# Mutating a minibinder against ribosomal protein bS18-alanine N-acetyltransferase

Target, [ribosomal protein bS18]-alanine N-acetyltransferase: MRWWDLEPVLELEHELFPEDAWSPGMFWSELAHSRGPGATRRYVVAEAGGRVVGYAGLAAAGGLGDVQTIAVERGQWGTGLGARLLTDLLQHATAFECEEVLLEVRVDNTRAQKLYERFGFEPIGFRRGYYQPGNTDALVMRLTVQGTETTDG

Starting minibinder: QVYYVILARTRDGRYAVALEVDDDGYILGVLEMPADSEEYREKLRLSDRYSRERGYRSLNFEV

Predicted structure:
Amino acid sequence: MRWWDLEPVLELEHELFPEDAWSPGMFWSELAHSRGPGATRRYVVAEAGGRVVGYAGLAAAGGLGDVQTIAVERGQWGTGLGARLLTDLLQHATAFECEEVLLEVRVDNTRAQKLYERFGFEPIGFRRGYYQPGNTDALVMRLTVQGTETTDG
Amino acid sequence: QVYYVILARTRDGRYAVALEVDDDGYILGVLEMPADSEEYREKLRLSDRYSRERGYRSLNFEV
């Protein structure tokens, strides 16, 4: 995700999450930690015909990954794009040496929950009123990252 | 190479926000600076130069 992606990403964010859209500042604060030797973030866009049609972001520190956001334009739903974005984030969670990946998802977002369940995320709790100003609860889900990169010497 | 992109002013107009960016357009950092500072005026000049040299349009976020 480059600085010139911010405008189209924010347009999708407002379309897809009208009640709890991230601010511009939330995005650029995350992106500020995505480059260099101390990077703790991975943010990506998906393009179709030179247009941003999806995006996703991962934060990683201390063996713990967090899927910050994953979003797909409505015209791309049912194409597998959400799964491809999540796959990219989880590959980078392995590269960041994460042992676990967590996320929060709206309790009423059944489509996202089904996607996460297919990847092996399991519910571990709830956070009341997590999403504001709409005051919607979050489901907390966890994936244990299986070590596919064993270094037997 | 580091470049600067002026993004926004805070709602009270006291501060400005700029991105530090690399040659490929990735964000390296975020700067907040007083809107009446020499640092802001310098970053604004550099941002305008970058926009002209690369042919991009300014971002215009309200906060």

All structures and outcomes here are computed predictions, judged at the binding interface, and none has been measured.

1. What does S51L do in the binder's helix? Prediction: the variant scores above the starting design and becomes the running best. Serine has no stable contact with the target, whereas leucine reaches target W3. A longer, nonpolar side chain probably helps bury that tryptophan's broad ring.

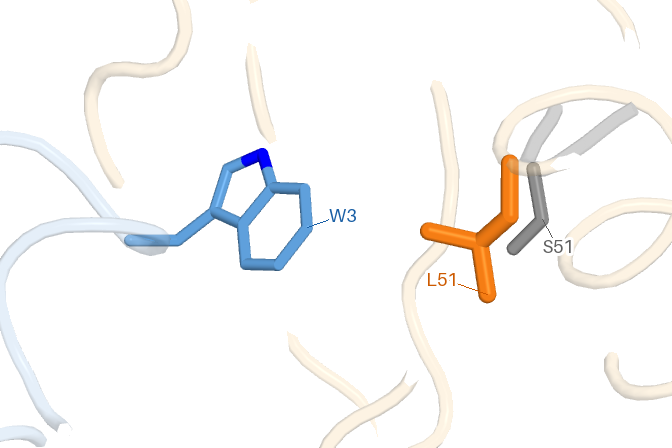
S51L near target W3, with the old side chain in gray, the new one in orange and target residues in blue. Dashes in these pictures mark polar contacts in a single prediction; the discussion ignores those that don't recur across predictions.

2. How does L19F, in the binder's second strand, fare? Prediction: it scores below the running best. Leucine rests against target W28, and phenylalanine extends to S29 and A32 as well. Binder V5 and I27 gain contact with W28, but V17 and V30 lose it, and binder Y56 leaves target W4. The ring seems to displace a good fit.

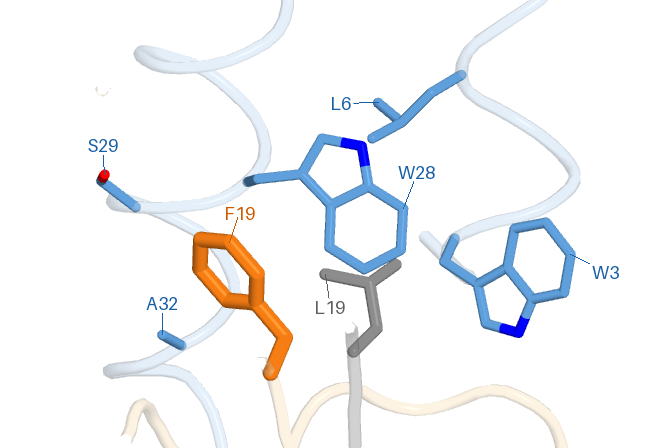
L19F with target W3, L6, W28, S29 and A32.

3. What follows from Y50L in the binder's helix? Prediction: this variant scores below the running best. Tyrosine both lies against target W3 and hydrogen-bonds to it. Leucine, shorter and without a hydroxyl, keeps neither interaction, which likely explains the drop.

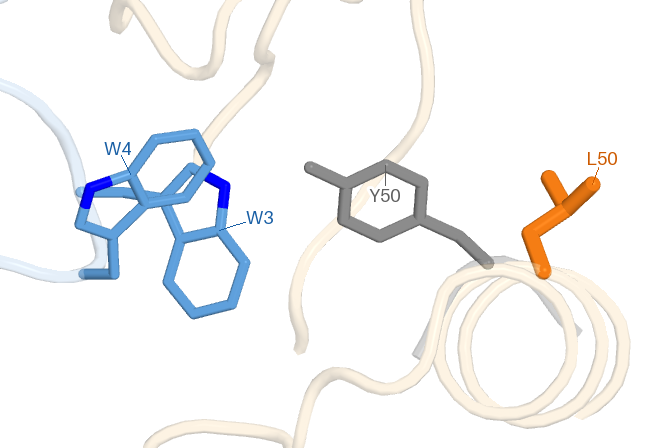
Y50L with target W3 and W4.

4. What happens with V5I+A8V in the binder's first strand, plus R57M in a loop? Prediction: the combination scores far below the running best. Position 5 loses target W3, and uncharged methionine gives up arginine's salt bridge to target E7. Valine at 8 meets target W28 more fully than alanine does. Elsewhere in the binder, I6 gains W3 and I27 gains W28, while L7 loses W28. No single mutation can be blamed.

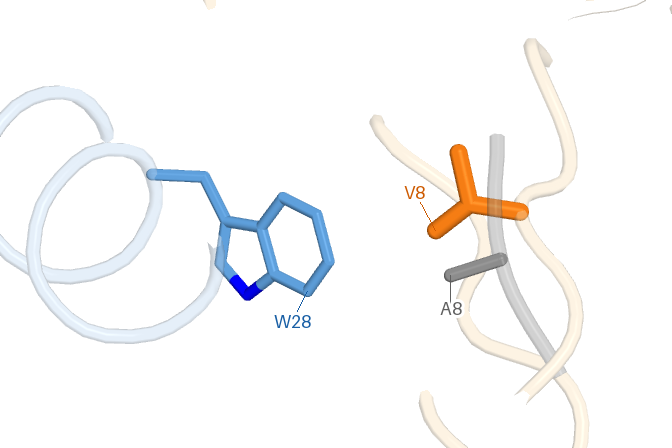
A8V beside target W28.

5. How does Y50Q compare at the helix position tried earlier? Prediction: glutamine scores below the running best. Although capable of hydrogen bonding, it makes no steady target contact. Binder Y3 takes up packing and a hydrogen bond with target W3, evidently without making up the loss. Since neither leucine nor glutamine replaces Y50, its ring and hydroxyl probably work together.

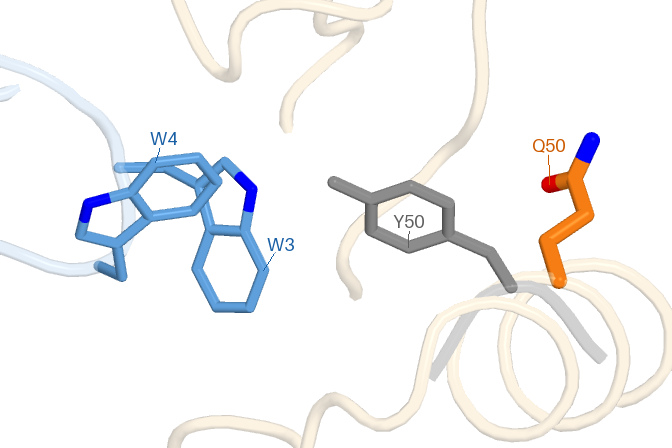
Y50Q with target W3 and W4.

6. What is the effect of Y56R in a binder loop? Prediction: the variant scores above the running best and takes its place. Both side chains lie against target W3 and W4, and binder I27 now also reaches target W28. Arginine can stack its positive charge on aromatic rings, but the nearly unchanged contacts leave the cause uncertain.

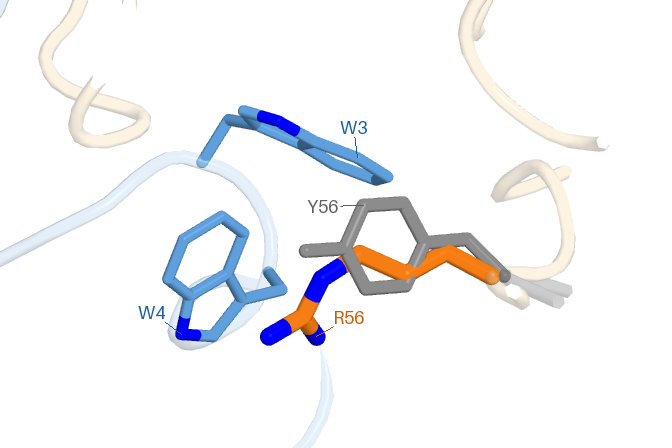
Y56R beside target W3 and W4.

7. What about D24E+G29A+S58P, two binder loop mutations and one in the third strand? Prediction: together they score below the running best. E24 keeps the backbone hydrogen bond to target R2 and adds a salt bridge to target R35. Position 29 still only grazes target A32, and position 58 stays off the target. Binder F61 gains target E7, but binder A8 and I27 lose target W28, which may outweigh the gains.

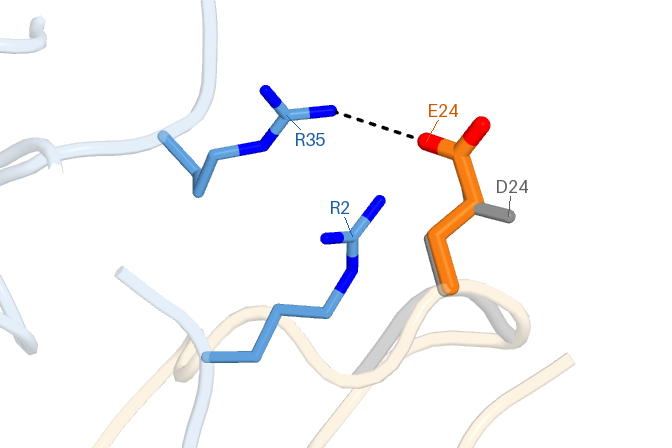
D24E with target R2 and R35.

8. What does D24E do alone? Prediction: it scores level with the running best and is not kept. The longer acid again preserves the backbone bond to target R2 and reaches target R35. Binder D22 already pairs with that arginine, so another charge partner may add little. The previous drop therefore seems to involve G29A, S58P or the combination.

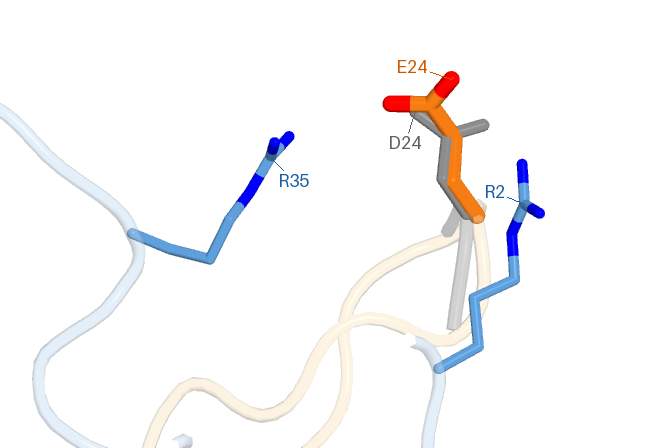
D24E on its own, with target R2 and R35.

9. Where does Y3H+L7A+S58P land, changing the binder's first strand and a loop? Prediction: it scores above the running best, and all three mutations carry forward. Positions 3 and 58 have no lasting target contact before or after. Alanine at 7 still meets target W28, as leucine did, and binder F61 gains target E7. A smaller side chain or a stiffer loop might improve the fit, but neither effect is isolated.

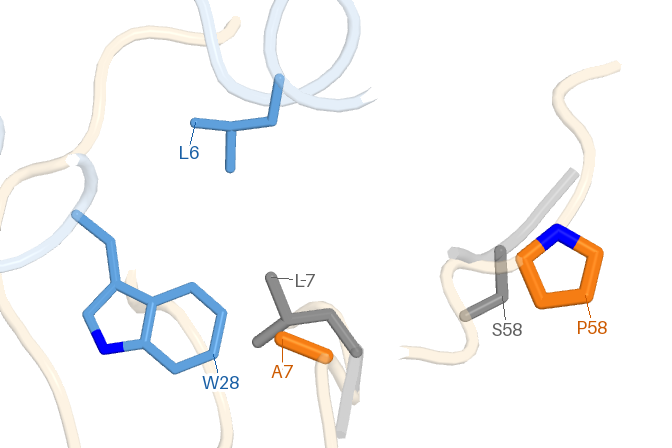
L7A and S58P with target L6 and W28.

10. How does G29R+R56Y+F61Y perform, altering two binder strands and restoring a loop tyrosine? Prediction: it scores about even with the running best, which stays. R29, like glycine, only brushes target A32, and Y56 keeps target W3 and W4. Y61 retains target L10, P24 and W28 but loses L6 and E7. Binder L28 also loses target R35, and binder L59 loses E7. The contacts do not explain why these losses come without a clear cost.

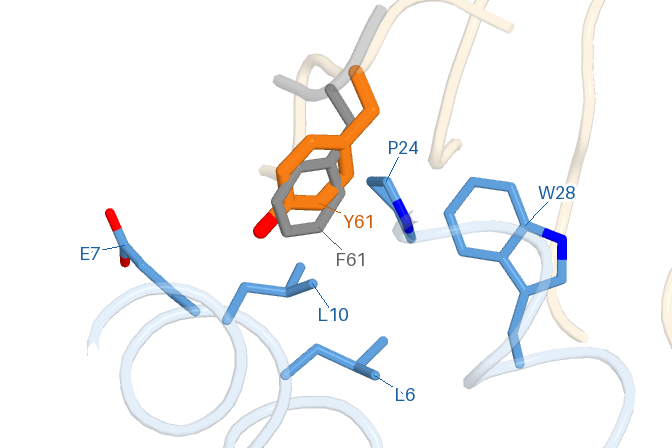
F61Y with target L6, E7, L10, P24 and W28.

11. What comes of R57Q+L59A+V63K, in the binder's last loop and strand? Prediction: the variant scores far below the running best. R57 is by now only marginally in touch with target W3 and E7, and glutamine merely skims W3. Alanine at 59 gives up leucine's packing against both. Lysine at 63 loses valine's contact with target W28, and binder I27 loses W28 too. Thinner nonpolar cover on both tryptophans is a plausible cause, though the mutations are not separated.

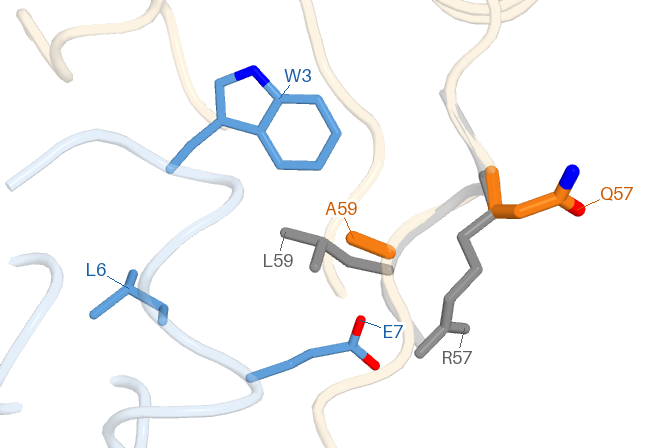
L59A and R57Q with target W3, L6 and E7.

12. How does the binder respond to I27L+L28V+L59H, in two loops and the third strand? Prediction: this set scores below the running best. L27 keeps target W3, W28 and L31 but loses A32. The shorter V28 leaves target R35 and only grazes A32, while H59 keeps W3 but loses target E7. Binder V63 gains target P24, yet binder A7 loses W28 and binder F61 loses target L6. These scattered losses suggest a looser fit, without identifying one culprit.

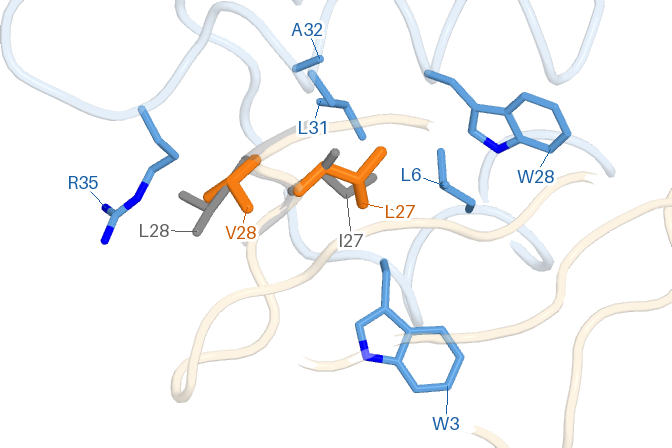
I27L and L28V with target W3, L6, W28, L31, A32 and R35.

13. What does F61Y do by itself in the binder's fourth strand? Prediction: tyrosine scores below the running best. It again keeps target L10, P24 and W28 while losing L6 and E7. Binder I27 also leaves W28, and binder L59 leaves E7. The added hydroxyl probably sits poorly in this largely nonpolar patch. In variant 10, the accompanying mutations may have offset that cost.

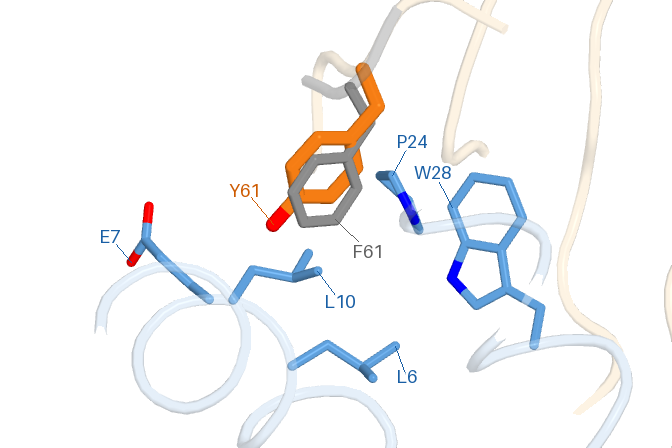
F61Y alone, with target L6, E7, L10, P24 and W28.

14. What is the result of A7N in the binder's first strand? Prediction: the mutation scores below the running best. Asparagine touches target W28 just as alanine does, so the contacts alone give no explanation. Unlike alanine or the original leucine, it brings a polar amide, which may be costly to bury beside the ring.

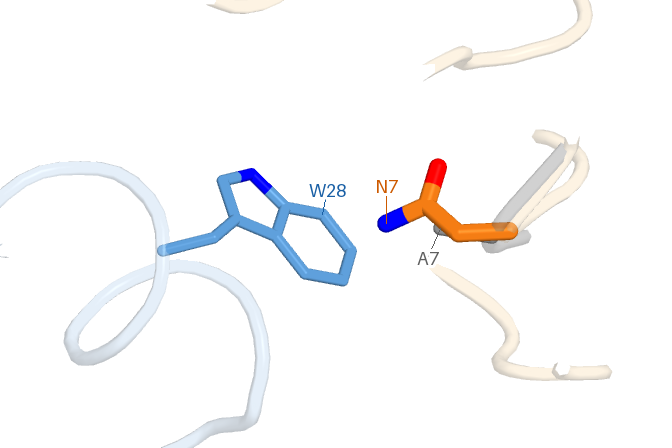
A7N beside target W28.

15. How does Y26W+L51W+F61L turn out, spanning a binder loop, the helix and the fourth strand? Prediction: it scores below the running best. W26 keeps target M1, R2 and R35, W51 adds target W4 to W3, and L61 keeps all of phenylalanine's partners. However, binder D22 loses its salt bridge to R35, binder L28 leaves R35, and binder I27 leaves target W28. The changes in bulk may unsettle these neighbors, but the individual effects are unknown.

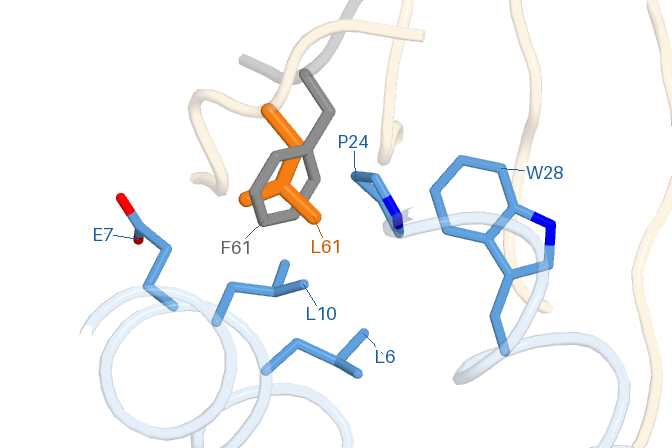
F61L with target L6, E7, L10, P24 and W28.

16. What happens with L19Y in the binder's second strand? Prediction: the variant scores far below the running best. Tyrosine keeps target W28 and adds A32, but the surrounding contacts rearrange. Binder V5 switches from target W3 to W28, V30 gains A32 and L59 gains W28, while V17 loses W28 and D22 loses its salt bridge to target R35. As with phenylalanine, a ring seems too bulky here, and the hydroxyl may add a further penalty.

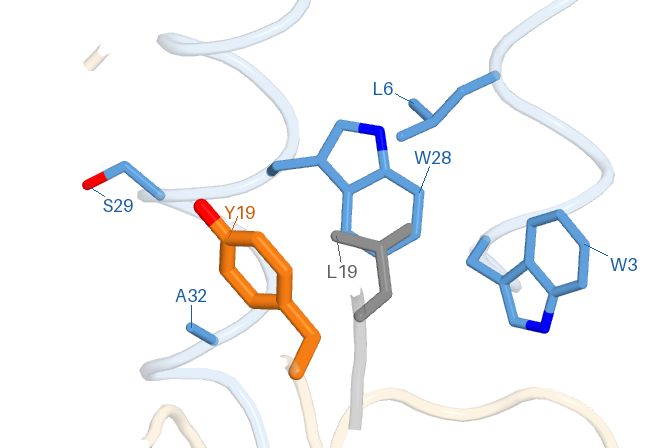
L19Y with target W3, L6, W28, S29 and A32.

The best design overall is variant 9, carrying Y3H+L7A+S51L+Y56R+S58P. It scores far above the start, and its interface is predicted with confidence.

Final sequence: QVHYVIAARTRDGRYAVALEVDDDGYILGVLEMPADSEEYREKLRLSDRYLRERGRRPLNFEV

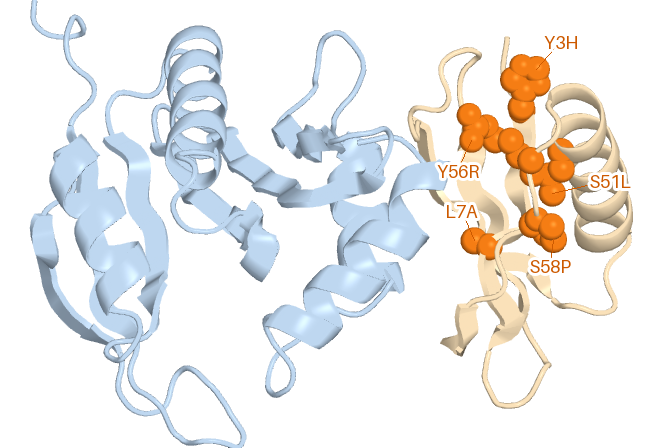
The final complex, with the target in pale blue, the binder in pale orange and the side chains that differ from the start as orange spheres.

The predictions favor a binder that closely surrounds target W3 and W28. At W3, they favor tyrosine at binder position 50, for packing and a hydrogen bond, and leucine over serine at 51. Binder V5, V21 and L59 add nonpolar cover, and G25 makes a backbone hydrogen bond. Arginine at 56 lies against target W3 and W4, though its advantage may depend on context.

At W28, the predictions favor compact nonpolar side chains: binder L19 and A7, supported by A8, V17, V30 and V63. Binder I27 spans both tryptophans, and phenylalanine at 61 covers the target patch around L6, L10, P24 and W28. At the edge, binder D22 supplies a negative charge for target R35, with binder Y26 and L28 alongside, while an extra salt bridge from position 24 brings no clear predicted gain.

The changes to avoid are aromatic rings at binder position 19, leucine or glutamine at 50, asparagine at 7 and tyrosine alone at 61. Shrinking L59 while putting a charge at 63 is also suspect, although that evidence comes only from a combined variant.